Student: An arginine on a helix of the target, a HEPN domain-containing protein, stands out beside a patch of leucines. How does this 80-residue minibinder meet that site?

Target: MTTPAPASVEGLLLTADRLLDGELADATTAGRHRGACLALRTALELCVDRVLEAATPGLSRTTGRAKLLLLHSVAPAETARRAKALWSQLSLGCHYHLYELGPTYDQVRDWRTEADDLVRELIH

Starting binder: SLSFKEYVEEILKAEGYGKNPARVKRVMKLAYSLVKKGKTQEEIKEVVRKVFKTDRYDFVVNLVRFLAKRARKKLEEYLQ

Backbone model:
């Protein structure tokens, strides 16, 4: 039995933590890691959306690539670069081939930590 | 590192406006002229929709307003 996850940055980070901790009995380890990557990428995109919307109403209604380009105008250059890098890594974690076995627990945990740092830099 | 022109054009390309850059620039010029007159975002969108007979350029209005606040001189140079 599942409950709907909240559509908030903090809720998505918690969802990733729960998946990494082995919650969701019917999923494989690879499935949980893929789900964690999806949750982390969504949390990052919501953070970027907030920053863009604060800059100009409607600016967040764009593609992911356009969002990351626009971020360079509203965030420090290094923060924007790190956000793009993490987004790209999480996207690979969402779409890996079977033979590649997907990201390890340690890789996703590292991405979780970077997501936390970026959320703090972007939202406040 | 992208020049301002390259930056703007990459954003427009990512949003699907790459096929008719001259028309998009005319939209941007109209939008910017209305920004200079102090029109609201919705007023500008309504004028652009009427002139170009489509709402497909609503994002371009948002972008022009954003650039006008953060890089006005560079935007003016780009639109000349």
């Amino acid at each position: 039995m599942t409950t709907p996850a909240p559509a908030s940055v903090e809720g998505l980070l918690l969802t990733a933590d729960r998946l990494l901790d082995g919650e969701l009995a019917d999923a494989t380890t690879a499935g949980r890691h893929r789900g964690a990557c999806l949750a982390l990428r969504t949390a990052l995109e919501l953070c970027v959306d907030r920053v863009l919307e604060a800059a100009t109403p409607g600016l967040s209604r764009t593609t992911g690539r356009a969002k990351l380009l626009l971020l360079h105008s509203v965030a420090p250059a290094e923060t924007a670069r790190r956000a793009k890098a993490l987004w790209s890594q999480l996207s690979l974690g969402c779409h890996y081939h079977l033979y590649e076995l997907g990201p390890t627990y340690d890789q996703v945990r590292d991405w979780r930590t970077e997501a936390d740092d970026l959320v703090r830099e972007l939202i406040h | 590192s992208l020049s301002f022109k390259e930056y703007v054009e990459e954003i427009l390309k990512a949003e699907g406006y790459g096929k008719n850059p001259a028309r998009v620039k005319r939209v941007m010029k109209l939008a910017y002229s209305l920004v200079k007159k102090g029109k609201t975002q919705e007023e500008i969108k309504e004028v652009v929709r009427k002139v170009f007979k489509t709402d497909r350029y609503d994002f371009v209005v948002n972008l022009v307003r954003f650039l006008a606040k953060r890089a006005r001189k560079k935007l003016e140079e780009y639109l000349q």

Tutor: Every structure and binding change here is a computed prediction, not a measurement. On the binder's first helix, Glu10 forms a salt bridge with that arginine, target Arg65, while Ile11 rests on target Leu69 and Leu70. The binder's fourth helix lies along the target loop from Thr56 to Thr63 and the helices flanking it. Each design mutates the template, meaning the best binder so far.

Student: Do Ile11Val and Ala14Ile together make it a weaker binder?

Tutor: Yes, it is predicted to be weaker. The binder's Val11 still touches target Leu69 and Leu70, and its Ile14 reaches target Arg65 as well as Ala66. Nearby packing increases, but binder Tyr7 loses its hydrogen bond to the backbone of target Leu69. Neither mutation can be blamed alone.

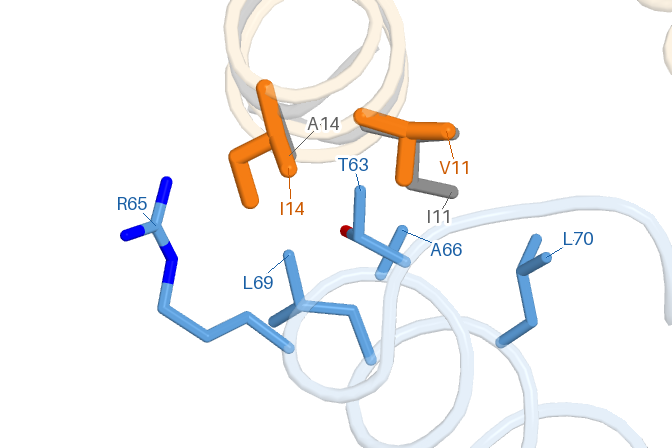
Ile11Val and Ala14Ile, with old side chains in gray, new ones in orange, and target residues including Arg65, Ala66, Leu69 and Leu70 in blue. Each close-up shows one of several predicted models, with close polar atoms joined by dashes; the text follows the consensus of the predictions, so the two can differ.

Student: In the model, does Phe66His tighten or loosen the complex?

Tutor: It tightens the modelled complex greatly and becomes the template. Phenylalanine lies against target Ala55, Thr56, Leu59, Leu70, Ser73 and Val74. Histidine packs only against Thr56 and Leu59, but hydrogen-bonds to Thr56 and Ser73, and binder Lys69 also gains a bond to target Thr56. A ring with polar nitrogens probably suits these hydroxyl-bearing neighbours better.

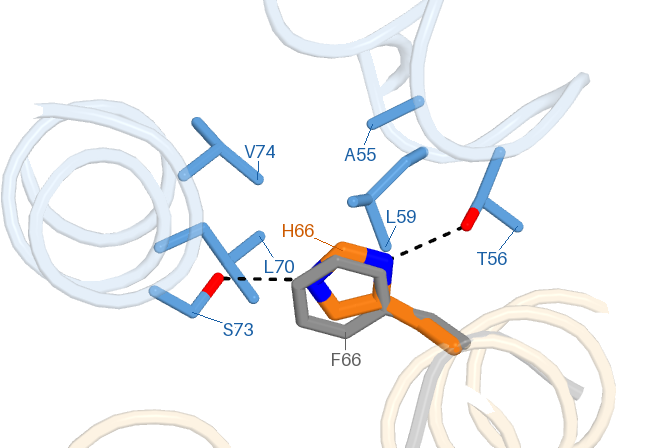
Phe66His among target Ala55, Thr56, Leu59, Leu70, Ser73 and Val74.

Student: Does Ile11Asn leave binding intact?

Tutor: No, it severely impairs predicted binding. Isoleucine covers target Leu69 and Leu70, whereas the asparagine design cannot be placed reliably. A polar amide is presumably a poor partner for leucine side chains, which offer it no hydrogen bonds.

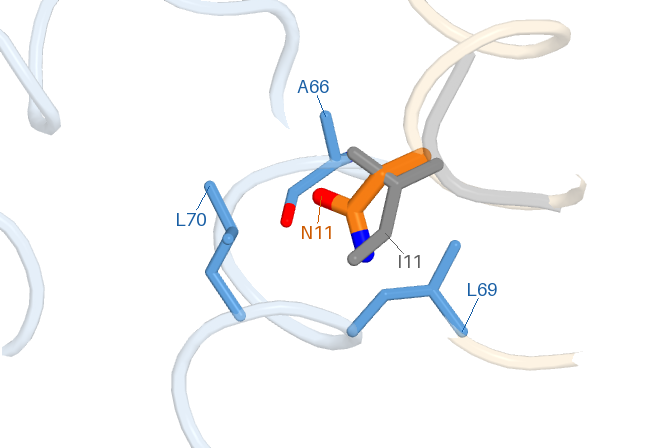
Ile11Asn laid onto the template's pose, beside target Ala66, Leu69 and Leu70.

Student: Give me a call on Glu15Tyr: keep, cut, or indifferent?

Tutor: Cut; predicted binding worsens. Glutamate touches target Thr62 and Ala66 and hydrogen-bonds to the side chain and backbone of Thr63. Tyrosine retains only the Thr62 contact. The backbone of binder Ala14 now bonds to target Thr63, and binder Phe59 reaches target Leu59, but the bulky ring seems ill suited to this end of the loop.

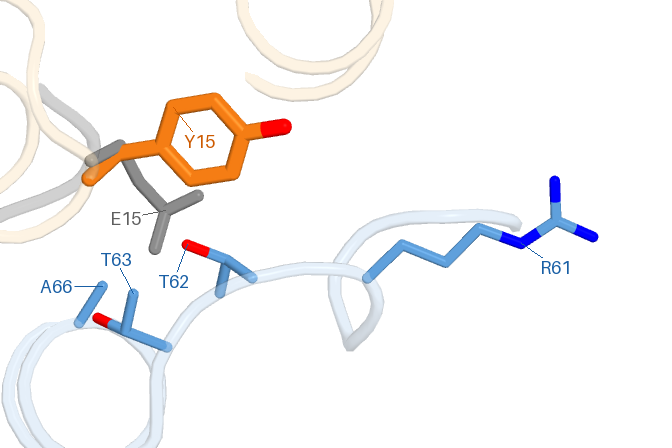
Glu15Tyr near target Arg61, Thr62, Thr63 and Ala66.

Student: Is complex formation favoured or disfavoured by Ile11Tyr?

Tutor: Strongly disfavoured, in the prediction. Isoleucine's fit against target Leu69 and Leu70 gives way to an uncertain arrangement. Tyrosine may be too large here, and its hydroxyl would be costly to bury.

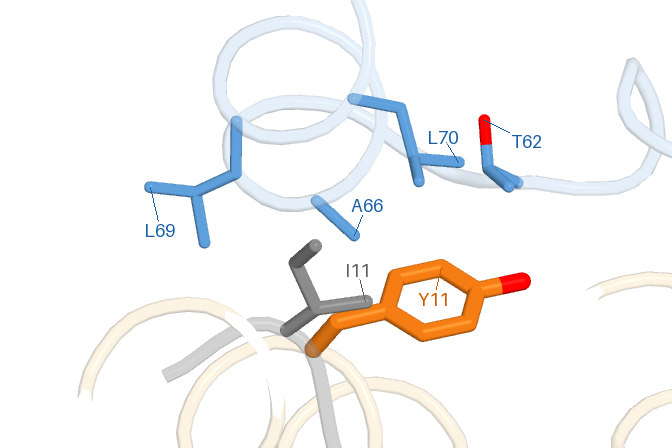
Ile11Tyr with target Thr62, Ala66, Leu69 and Leu70.

Student: Do Tyr7Trp and His66Ile weaken the binder's hold?

Tutor: Yes, its predicted hold is far weaker. Tryptophan preserves tyrosine's contacts with target Leu69 and adds packing against Ser73. Isoleucine touches target Ala55, Leu59 and Val74 but cannot make histidine's hydrogen bonds to Thr56 and Ser73. Binder Lys69 also loses its bond to target Thr56. I suspect the missing polar contacts, though this pair cannot separate the mutations.

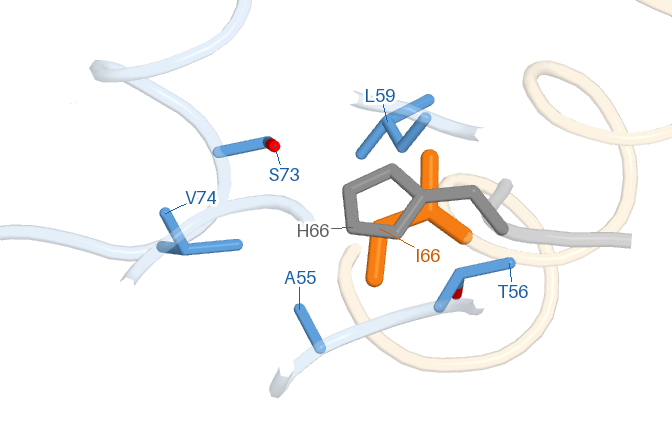
His66Ile among target Ala55, Thr56, Leu59, Ser73 and Val74.

Student: Does Ile11Phe tighten or loosen the modelled complex?

Tutor: It loosens the modelled complex sharply, leaving no trustworthy picture of the contacts. Phenylalanine is hydrophobic like isoleucine, so target Leu69 and Leu70 appear to need the right shape as well as a nonpolar partner.

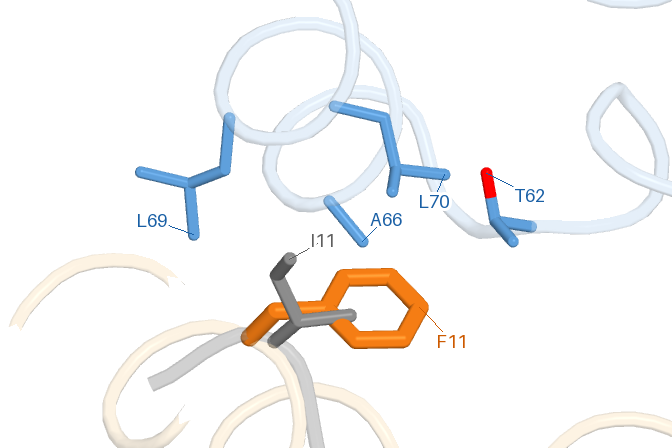
Ile11Phe beside target Thr62, Ala66, Leu69 and Leu70.

Student: Does binding stay intact with Ala14Glu?

Tutor: No, predicted binding is impaired. Glutamate keeps alanine's packing against target Arg65 and Ala66 and adds a salt bridge to that arginine. However, binder Glu15 trades its bond to the side chain of target Thr63 for one to Thr62, and leaves Ala66. Another acid near binder Glu10 and Glu15 may cost more than the bridge earns.

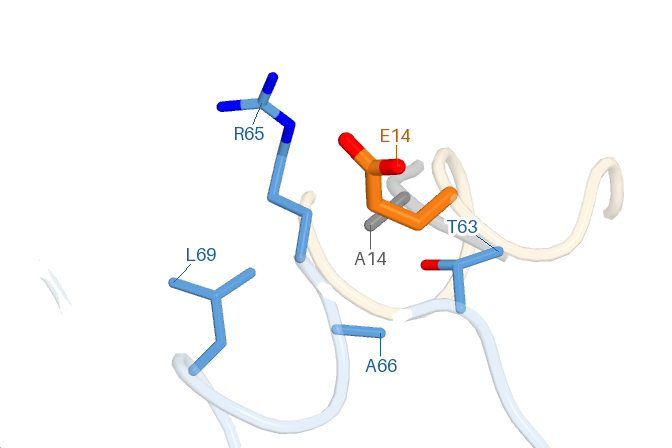
Ala14Glu facing target Thr63, Arg65, Ala66 and Leu69.

Student: What is your call on Tyr7Phe with Asn62Gln: keep, cut, or indifferent?

Tutor: Indifferent; computed binding is about flat, so the template stays. Phenylalanine still leans on target Leu69 but lacks the hydroxyl that bonds to its backbone. Glutamine exchanges asparagine's contacts with target Gly58 for a backbone hydrogen bond at Pro57. Either both changes matter little or they offset each other.

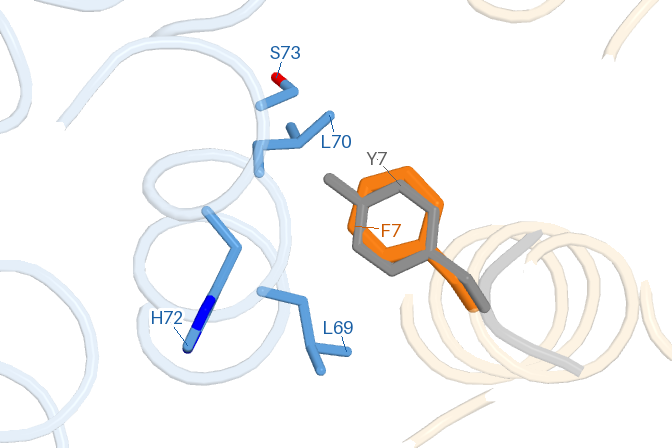
Tyr7Phe with target Leu69, Leu70, His72 and Ser73.

Student: Does Tyr7Phe paired with Lys69Arg favour or disfavour the complex?

Tutor: The pair is predicted to disfavour it. Phenylalanine again gives up the bond to target Leu69, while packing against Leu69 and Leu70. Arginine keeps lysine's bond to the backbone of target Ala55 but loses the one to Thr56. The previous design casts suspicion on Lys69Arg, without isolating it.

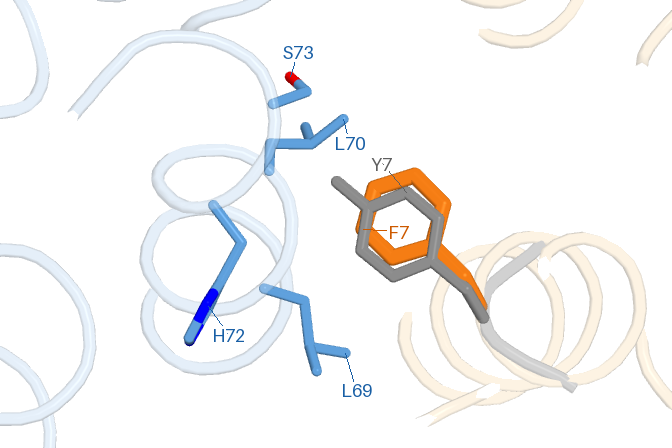
Tyr7Phe in this pairing, near target Leu69, Leu70, His72 and Ser73.

Student: Does Leu63Asn make a weaker binder?

Tutor: Yes, far weaker by prediction, with no dependable placement on the target. Binder Leu63 only grazes target Leu59 and Leu70, so its direct contacts hardly explain this. It may help hold the fourth helix in position.

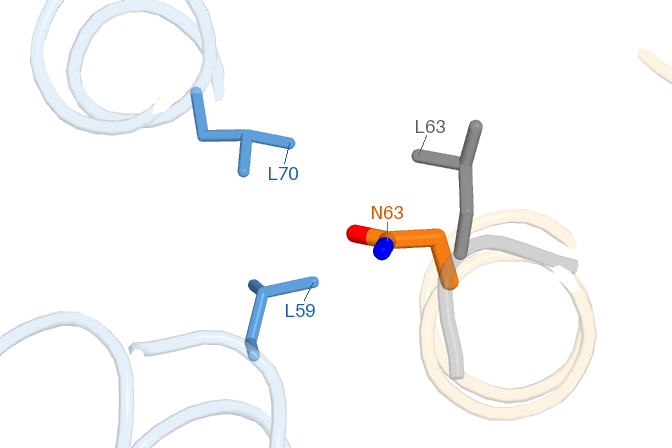
Leu63Asn superimposed on the template's pose, with target Leu59 and Leu70.

Student: And does Leu63Arg tighten or loosen the complex?

Tutor: It greatly loosens the computed complex, and again the arrangement is uncertain. Both a short polar residue and a long charged one fare badly, suggesting that the space beside target Leu59 and Leu70 needs to stay hydrophobic.

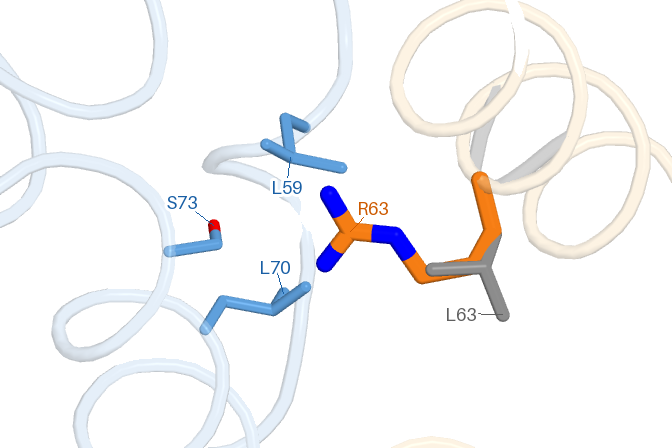
Leu63Arg laid onto the template's pose, near target Leu59, Leu70 and Ser73.

Student: Does Phe59Gln leave binding intact?

Tutor: No, expected binding suffers badly. Phenylalanine sits against target Thr62 and Leu70, while glutamine meets Arg61 instead. The binder shifts, and its Lys69 loses the hydrogen bonds to target Ala55 and Thr56. The ring plausibly anchors the fourth helix, supporting contacts several turns away.

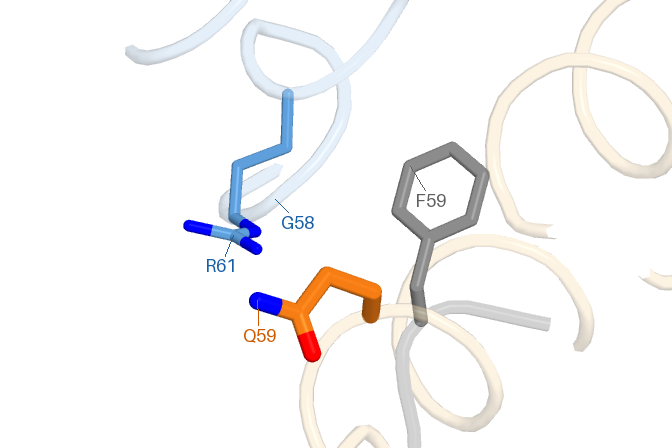
Phe59Gln with the old binder laid onto the new pose, beside target Gly58 and Arg61.

Student: Keep, cut, or indifferent on Tyr7Trp with Arg65Val?

Tutor: Keep; predicted binding improves, and both enter the template. Tryptophan, a hydrogen-bond donor like tyrosine, retains the backbone bond and packing at target Leu69, and its broader ring reaches Ser73. The binder's own Arg65 has no consistent target contact, whereas valine brushes target Thr56. Either mutation could supply the gain. Tryptophan's presence here also points to His66Ile as the likelier problem in the earlier pair.

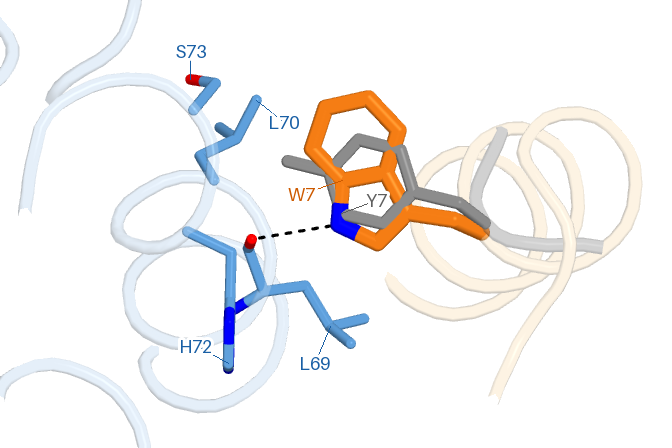
Tyr7Trp beside target Leu69, Leu70, His72 and Ser73.

Student: Is complex formation favoured or disfavoured by Asn62Leu?

Tutor: Neither; predicted formation is essentially unaffected, and asparagine stays. In this template it touches target Gly58, while leucine spreads across Thr56, Gly58 and Leu59. The wider contact brings no clear benefit, so this position seems tolerant.

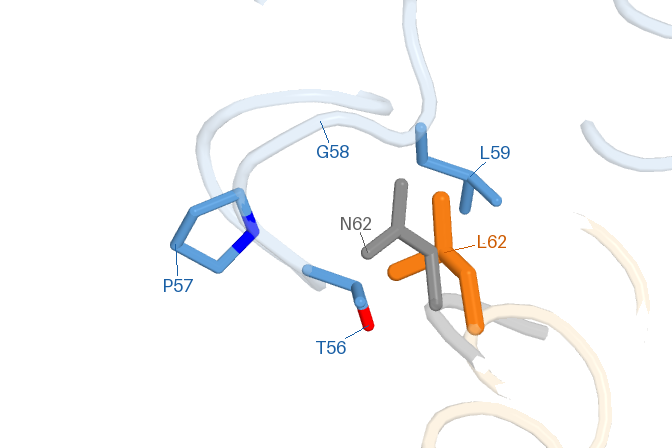
Asn62Leu along target Thr56, Pro57, Gly58 and Leu59.

Student: Does Glu15Ser make this a weaker binder?

Tutor: No, it is predicted to be stronger, and it becomes the template. Serine replaces glutamate's contacts at target Thr62, Thr63 and Ala66 with a hydrogen bond to Thr62. The backbone of binder Ala14 bonds to target Thr63, binder Phe59 reaches target Leu59, and binder Arg70 bonds to the backbone of target Ser73. The first two of those gains also accompany Glu15Tyr, so serine's advantage may lie in being small while still bonding to the loop.

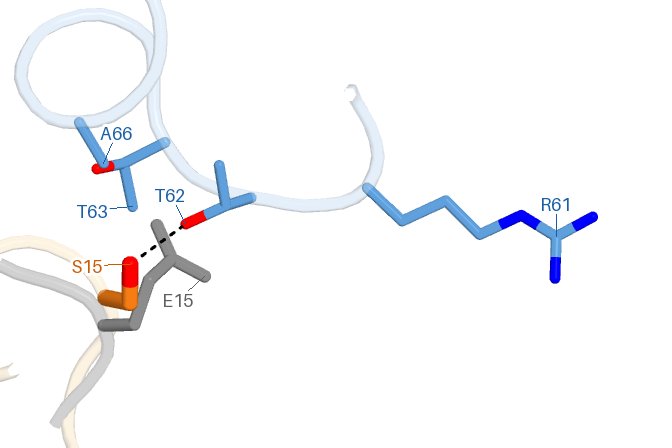
Glu15Ser near target Arg61, Thr62, Thr63 and Ala66.

Student: On this template, does Ile11Phe tighten or loosen the complex?

Tutor: It loosens the modelled complex greatly. The ring keeps isoleucine's contacts with target Leu69 and Leu70 and adds Ala66, but its neighbours rearrange. Despite some new packing, binder Trp7 leaves target Ser73, binder Ser15 loses its bond to target Thr62, and binder Phe59 leaves target Leu70. The extra bulk probably disturbs the surrounding fit.

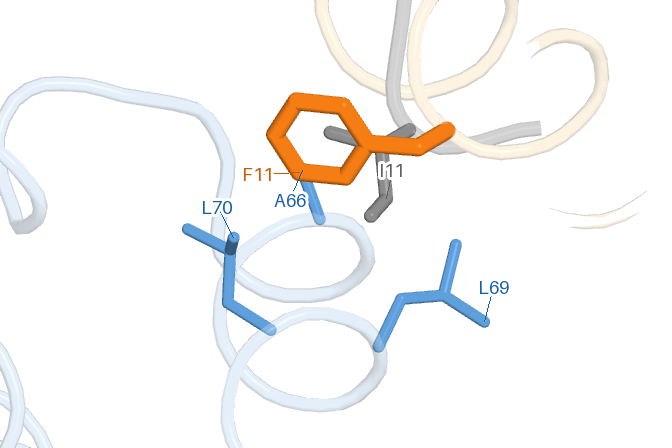
Ile11Phe against target Ala66, Leu69 and Leu70.

Student: Which design is best overall?

Tutor: The one carrying Tyr7Trp, Glu15Ser, Arg65Val and Phe66His. Its interface is modelled with confidence, and its predicted binding is far better than the starting binder's.

Final binder: SLSFKEWVEEILKASGYGKNPARVKRVMKLAYSLVKKGKTQEEIKEVVRKVFKTDRYDFVVNLVVHLAKRARKKLEEYLQ

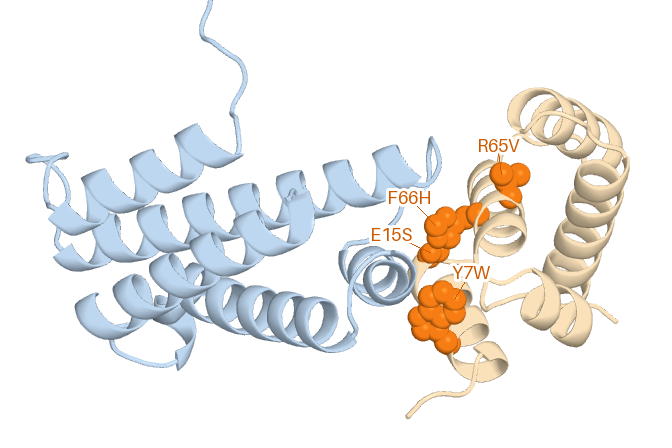
The whole final complex, with the target in pale blue, the binder in pale orange and side chains that differ from the start as orange spheres.

Student: So what does this target want from a binder?

Tutor: The predictions favour a closely fitted hydrophobic centre bordered by hydrogen bonds. Binder Ile11, Phe59 and Leu63 supply that centre, facing target Leu59, Leu69 and Leu70. The clearest single gain is histidine at binder position 66, bonding to target Thr56 and Ser73, with binder Lys69 bonding alongside it. A small polar serine is preferred at binder position 15. Tryptophan at 7 is favoured in combination with valine at 65, while position 62 seems permissive.

On the binder, the predictions argue against aromatic or polar residues at 11, polar replacements at 59 and 63, and purely hydrophobic side chains at 66. They also favour leaving alanine at 14 and avoiding a bulky ring at 15. An added contact, even a salt bridge, is worth judging by what happens to the contacts around it.